# Antibody Fv mutations against a UPF0033 domain-containing protein

The target was a UPF0033 domain-containing protein from Alphaproteobacteria.

Target sequence: MSEETLDCIGLLCPLPVLRARKRLLALPAGTILAVQASDPMAAIDLPHFCAEAGHDFLGELQGAGFTTYRIRRNAT

Starting Fv (heavy chain H: and light chain L:, each numbered sequentially): VH: QVQLVQSGAEVKKPGSSVKVSCKAFGGSFRRFVISWVRQAPGQGLEWMGRIDPLVDTTNYAQKFQGRVTLIADKSTNTAYMELSSLRSEDTAVYYCAGIYIIRLGTYKFIWGQGTMVTVSS VL: DIQMTQSPSSLSASVGDRVTITCRASQGINIYLAWYQQKPEKAPKSLIYAASNLQSGVPSRFSGSGSGTDFTLTISSLQPEDFATYYCQQFWNPPFTFGGGTKVEIK

In silico complex, binder last:
Amino acid sequence: MSEETLDCIGLLCPLPVLRARKRLLALPAGTILAVQASDPMAAIDLPHFCAEAGHDFLGELQGAGFTTYRIRRNAT
Amino acid sequence: QVQLVQSGAEVKKPGSSVKVSCKAFGGSFRRFVISWVRQAPGQGLEWMGRIDPLVDTTNYAQKFQGRVTLIADKSTNTAYMELSSLRSEDTAVYYCAGIYIIRLGTYKFIWGQGTMVTVSS
Amino acid sequence: DIQMTQSPSSLSASVGDRVTITCRASQGINIYLAWYQQKPEKAPKSLIYAASNLQSGVPSRFSGSGSGTDFTLTISSLQPEDFATYYCQQFWNPPFTFGGGTKVEIK
Repeated sequence: MSEETLDCIGLLCPLPVLRARKRLLALPAGTILAVQASDPMAAIDLPHFCAEAGHDFLGELQGAGFTTYRIRRNAT
Repeated sequence: QVQLVQSGAEVKKPGSSVKVSCKAFGGSFRRFVISWVRQAPGQGLEWMGRIDPLVDTTNYAQKFQGRVTLIADKSTNTAYMELSSLRSEDTAVYYCAGIYIIRLGTYKFIWGQGTMVTVSS
Repeated sequence: DIQMTQSPSSLSASVGDRVTITCRASQGINIYLAWYQQKPEKAPKSLIYAASNLQSGVPSRFSGSGSGTDFTLTISSLQPEDFATYYCQQFWNPPFTFGGGTKVEIK
């Protein structure tokens, strides 16, 4: 199971979700993208984006000054 | 138009619990993130907690941790706030306040009309 | 917890006056501050989110500015319907605390 990290620390809404969208489009189905973001709106935007795009929102993990959001690229 | 409508006023005894409802109209409930805010008579606004029904996550203010439970019922488009072990200091108007996601980066902020909860012996 | 300090706590002004209300955070909150108007016996109404973004349907005489720790709500020409209490709220880090409010009275 491959996993790739996307560094969005310091970026503000809507940039973390826009970068995540762009990267996910280029990844194979089933790939996990770990989005690192410090923007408090990312906690709202990223799950919503996943629901709209059909990706799996796997959850979040708090880090030091940022949160990691794990998204699985859907099969379609 | 998207709106939030709350249940009616309640009078409660100390030590009991109250459950206030907040029903969403005119939009998709999954697009709401709902906070609960209270206001004691003559006082300012106090944030209690937030629920995101899409991912079933909650955040609670430490002051209310263990006494407040936030619930989202997607089948009825209704959020609930339950506060237990009521004291006279809990007498307040309780508001639900929603962030409705129109699209990425575009939000509408909506308040319910408020629910008066009176705690008296 | 992030403490939000509003000033003044109250003010009196005449119709047509420029009114300025300030809000200071105890630590940096970037732009994640909202402003609300509350009239007596009514629910709060959202005016501004993310420091400066005016909500749909809010008159253009309302504006917000600031980032970091210092924020300002301005009413460029006070109207009779602007008699209310105004609150700021940070939404940078939970708990999402409010300022103590500013009561605006019409002379």

All structures and binding effects described here were computational predictions, not measurements.

## The CDR3 loops and CDR-H1

Round 1 tested L:Phe91Tyr, where the phenylalanine packed against target Met41. Predicted binding moved upward, and the variant became the working design. The tyrosine kept that contact, while H:Leu104 gained contacts with target Pro14 and Leu18. The added hydroxyl had no evident partner on the target, so the benefit may have been indirect.

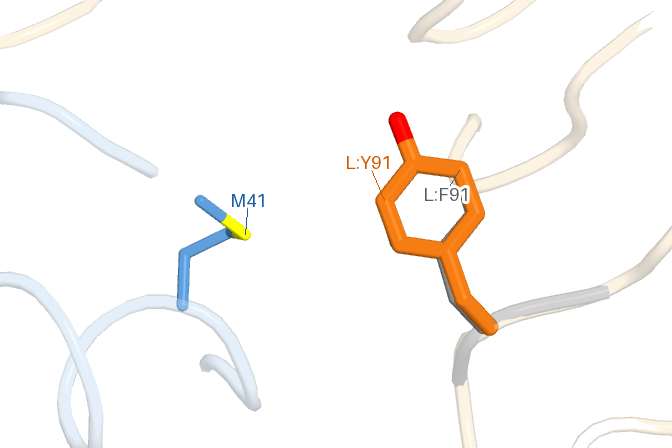
L:Phe91Tyr beside target Met41, with the old side chain gray, the new one orange and target residues blue. Dashes in these pictures mark polar contacts in a single prediction; only those that persist from model to model count as bonds in the text.

Round 2 combined H:Arg31Gly + H:Gly105Lys + L:Tyr91Phe. The arginine lay against target His48 and formed a salt bridge with Glu52, the glycine grazed target Cys13, and the tyrosine met target Met41. The binding outlook was strongly negative, and the set was dropped. No reliable binding pose emerged, and no single mutation could be blamed.

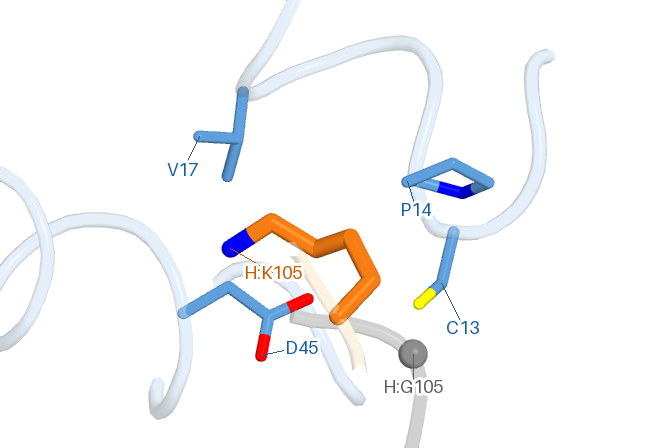
H:Gly105Lys with target Cys13, Pro14, Val17 and Asp45.

Round 3 introduced H:Leu104Val + L:Asn93Arg + L:Pro94Phe. The leucine touched target Pro14, Val17, Leu18 and Asp45, while the other two residues had no stable target contact. Binding was expected to be stronger, and all three mutations entered the working design. H:Val104 retained all but the Leu18 contact, L:Arg93 hydrogen-bonded to the backbone of target Ser38, and L:Phe94 made no lasting contact. The new hydrogen bond was a plausible contributor, although none of the mutations was tested alone.

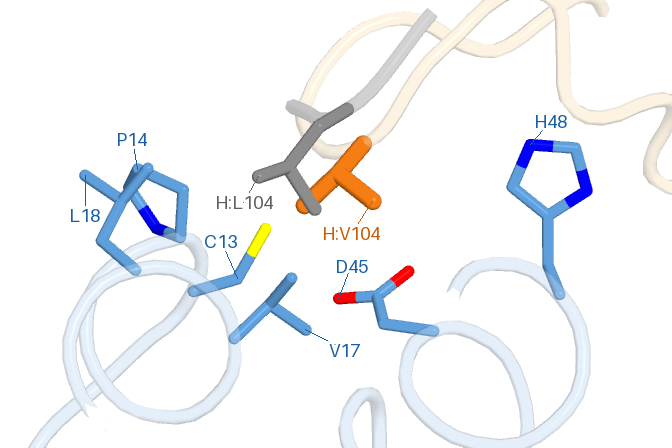
H:Leu104Val with target Cys13, Pro14, Val17, Leu18, Asp45 and His48.

Round 4 tested H:Ile101Leu at a residue resting on target His48. The predicted direction of binding was downward, and isoleucine stayed. Leucine reached target Ile44 as well as His48, so the contacts did not explain the decline.

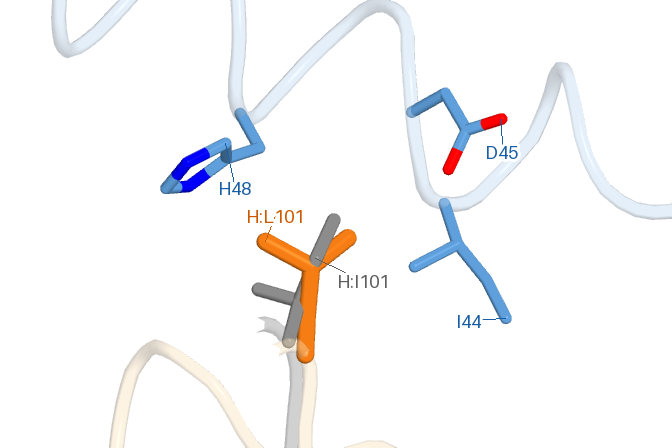
H:Ile101Leu with target Ile44, Asp45 and His48.

## CDR-L1 and the target's Leu12 and Asp39 loops

Round 5 made L:Asn30Val, replacing an asparagine that leaned on target Leu12. The outlook for binding was likely negative, and the mutation was set aside. Valine also met Leu12, leaving no clear cause in the contacts. A hydrophobic side chain was not automatically favored beside a hydrophobic target residue.

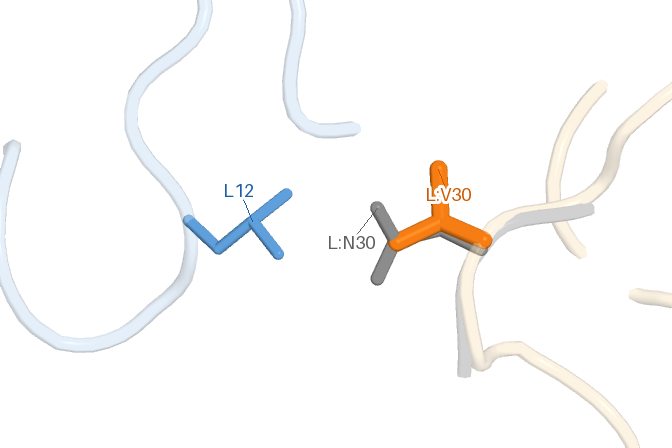
L:Asn30Val with target Leu12.

Round 6 tested L:Tyr32Arg. The tyrosine hydrogen-bonded to target Asp39 and packed against Asp39, Pro40 and Met41. There was reason to expect weaker binding, so tyrosine remained. Arginine formed a salt bridge with Asp39 and kept Met41, and L:Trp92 gained a contact with Asp39, but position 32 no longer reached Pro40. The charge pair apparently could not replace a ring that supplied both broad packing and a hydrogen bond.

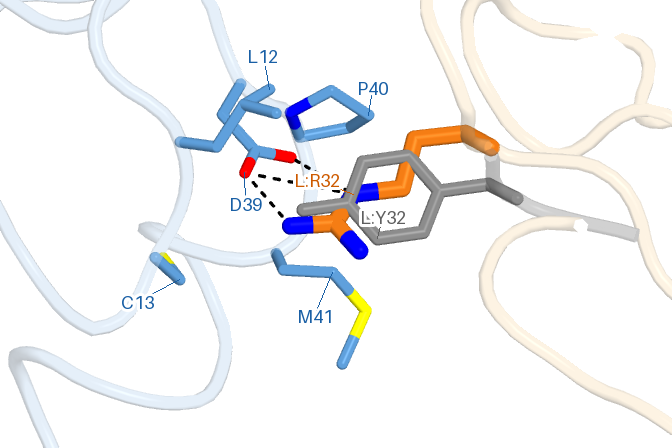
L:Tyr32Arg with target Leu12, Cys13, Asp39, Pro40 and Met41.

## CDR-H1 and CDR-H2 along the target helix

Round 7 examined H:Arg31Ser, where the arginine formed a salt bridge with target Glu52. Computed binding went down, and the working design was unchanged. Serine only brushed target His48. Being short and uncharged, it could not pair with Glu52, which probably accounted for the loss.

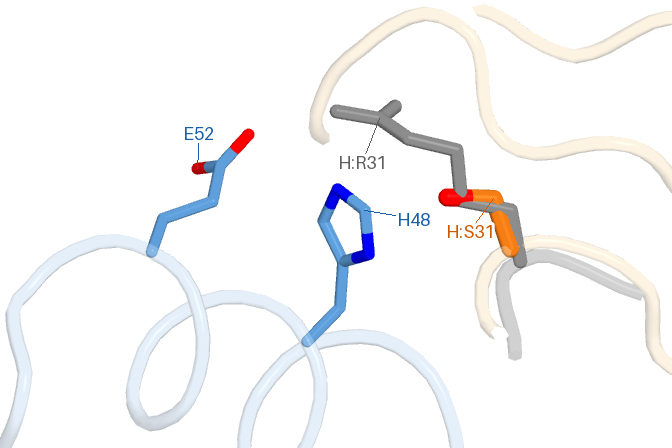
H:Arg31Ser with target His48 and Glu52.

Round 8 made H:Leu54Ala at a leucine packed against target Pro47. The binding outlook was unfavorable, and leucine was retained. Alanine scarcely reached Pro47. New contacts from H:Thr57 to target Glu60 and from L:Trp92 to target Leu12 apparently did not offset the missing hydrophobic bulk.

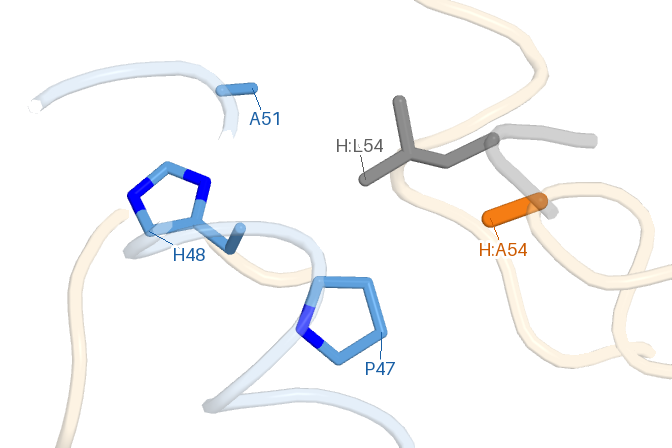
H:Leu54Ala with target Pro47, His48 and Ala51.

Round 9 tested H:Asp52Ile, where the aspartate made only marginal contact with target Ala43. Stronger binding was expected, and the mutation joined the working design. Isoleucine packed against Ala43, and L:Trp92 gained a contact with target Leu12. A nonpolar side chain probably suited the alanine's methyl group better than a carboxylate, which is costly to shield from water.

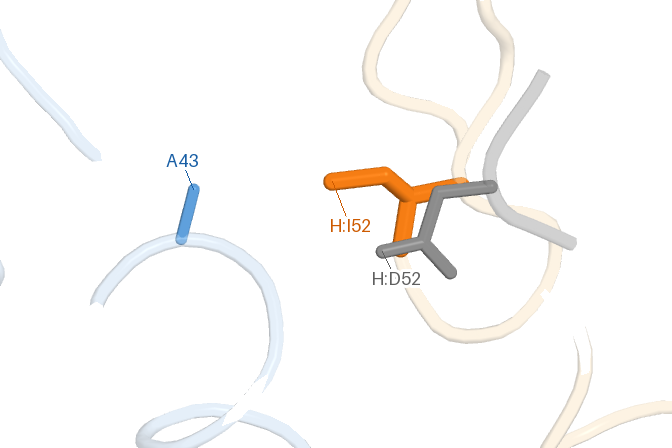
H:Asp52Ile with target Ala43.

## CDR-L1, CDR-H3 and neighboring contacts

Round 10 made L:Ile31Arg at a position with no persistent target contact. Predicted binding showed no clear shift, and the mutation was not adopted. Arginine hydrogen-bonded to the backbone of target Cys13, a gain perhaps offset by the cost of immobilizing a flexible, well-hydrated side chain.

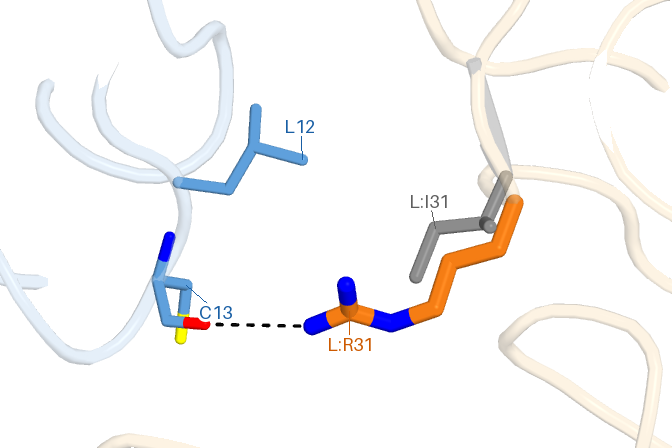
L:Ile31Arg with target Leu12 and Cys13.

Round 11 returned to H:Ile101Leu, now in the presence of H:Ile52, with H:Ile101 still resting on target His48. The binding outlook was likely neutral, and the working design stood. Leucine again added target Ile44. L:Tyr32 exchanged target Met41 for Leu12, and L:Trp92 lost Leu12. These changes may have balanced out, and leucine offered no predicted advantage in either background.

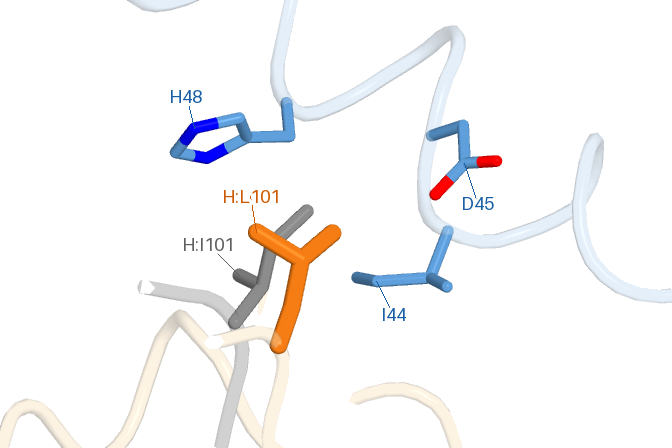
H:Ile101Leu with target Ile44, Asp45 and His48.

Round 12 combined H:Ile101Leu + H:Thr106Asp + H:Lys108Ser. Of the original residues, only the isoleucine had a steady target contact, with His48. Binding was expected to be neither stronger nor weaker, and the set was not kept. H:Leu101 touched target Ile44, Asp45 and His48, while the other two positions stayed unengaged. H:Tyr107 gained target Cys13, and L:Arg93 hydrogen-bonded to the backbone of target Gly65. However, the salt bridge from H:Arg31 to target Glu52 disappeared, and the light-chain shifts of round 11 recurred, so gains and losses may have cancelled.

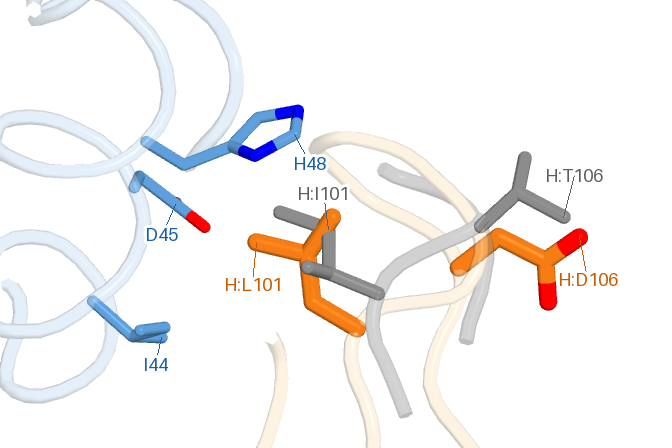
H:Ile101Leu and H:Thr106Asp with target Ile44, Asp45 and His48.

Round 13 tested H:Tyr107Gly. The tyrosine packed against target Met41 and hydrogen-bonded to Asp45. Predicted binding fell sharply, and the mutation was discarded. Glycine held no stable target contact, although target His48 gained a hydrogen bond from the H:Arg30 backbone and packing from H:Leu54. Removing both ring and hydroxyl probably eliminated a major anchor and may also have loosened the loop.

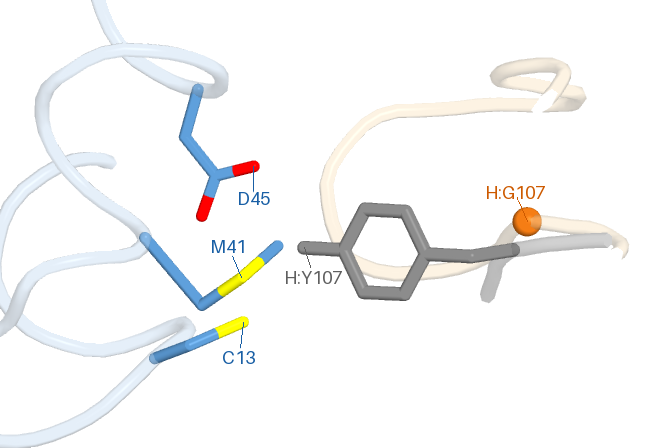
H:Tyr107Gly with target Cys13, Met41 and Asp45.

Round 14 combined H:Arg31His + H:Val104Lys + L:Tyr32Lys. On the target, the arginine engaged His48 and Glu52, the valine touched Pro14, Val17 and Asp45, and the tyrosine covered Asp39, Pro40 and Met41. The binding outlook was very poor, and none of the mutations was carried forward. The complex could not be modelled with confidence. The result was consistent with rounds 6 and 7, and a charge beside Pro14 and Val17 may have added a penalty, but the effects could not be separated.

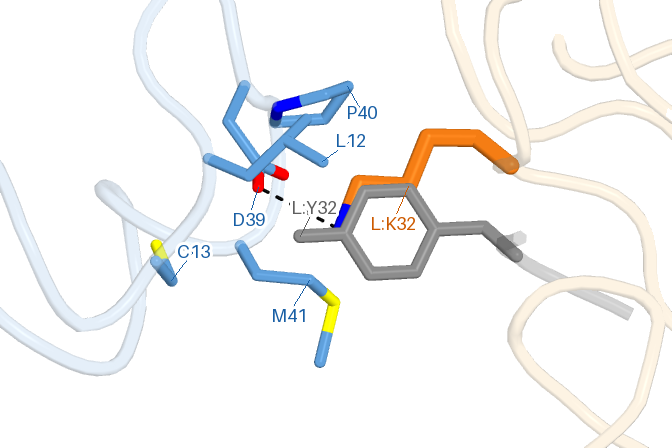
L:Tyr32Lys with target Leu12, Cys13, Asp39, Pro40 and Met41.

Round 15 tested H:Thr106Asp alone, at a threonine with no stable hold on the target. Binding was expected to stay about the same, and threonine was kept. Aspartate likewise found no target partner, which probably explained the tolerance, although H:Tyr107 gained a contact with target Cys13.

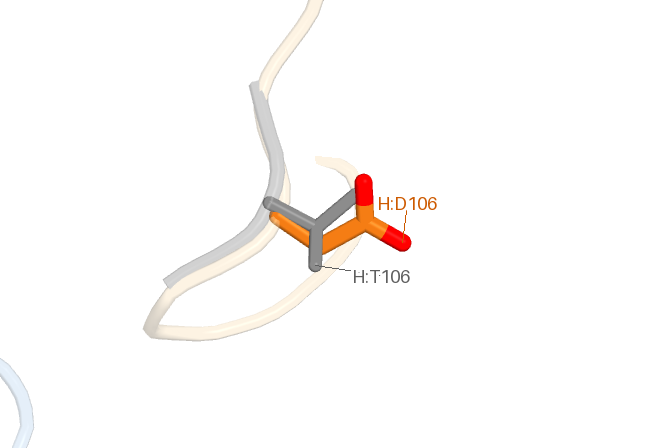
H:Thr106Asp, with no target residue close enough to be drawn.

## The resulting interface

The best design was the one from round 9, carrying H:Asp52Ile + H:Leu104Val + L:Phe91Tyr + L:Asn93Arg + L:Pro94Phe. Its interface was modelled with confidence, and its predicted binding was far better than that of the starting Fv.

Final sequence: VH: QVQLVQSGAEVKKPGSSVKVSCKAFGGSFRRFVISWVRQAPGQGLEWMGRIIPLVDTTNYAQKFQGRVTLIADKSTNTAYMELSSLRSEDTAVYYCAGIYIIRVGTYKFIWGQGTMVTVSS VL: DIQMTQSPSSLSASVGDRVTITCRASQGINIYLAWYQQKPEKAPKSLIYAASNLQSGVPSRFSGSGSGTDFTLTISSLQPEDFATYYCQQYWRFPFTFGGGTKVEIK

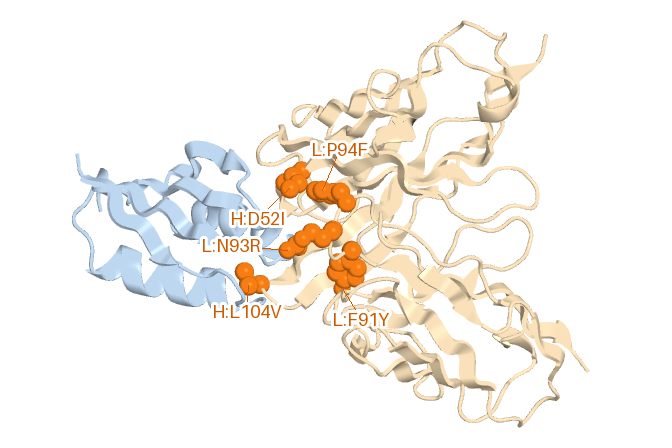
The whole final complex, with the target pale blue, the binder pale orange and side chains that differ from the start as orange spheres.

The predictions favored tyrosines around target Met41: H:Tyr107 and L:Tyr32, which also hydrogen-bonded to target Asp45 and Asp39 respectively, and L:Tyr91. Along the target helix, they favored sizeable aliphatic residues, with H:Ile52 on Ala43, H:Leu54 on Pro47 and H:Ile101 on His48, plus a long, positive side chain at H:Arg31 to reach Glu52. H:Val104 against target Pro14 and Val17, and L:Arg93 at the target Ser38 backbone, were supported only as part of a combined change. H:Val33, H:Val55 and L:Trp92 supplied further nonpolar packing but were never varied.

The predictions argued against truncating H:Tyr107, H:Leu54 or H:Arg31, trading the L:Tyr32 ring for a positive charge, placing valine at L:Asn30, or keeping aspartate beside target Ala43. Adding charge at L:Ile31 or H:Thr106 brought no predicted gain. Overall, the models favored nonpolar packing combined with a few well-placed polar bonds, and an extra contact alone did not ensure improvement.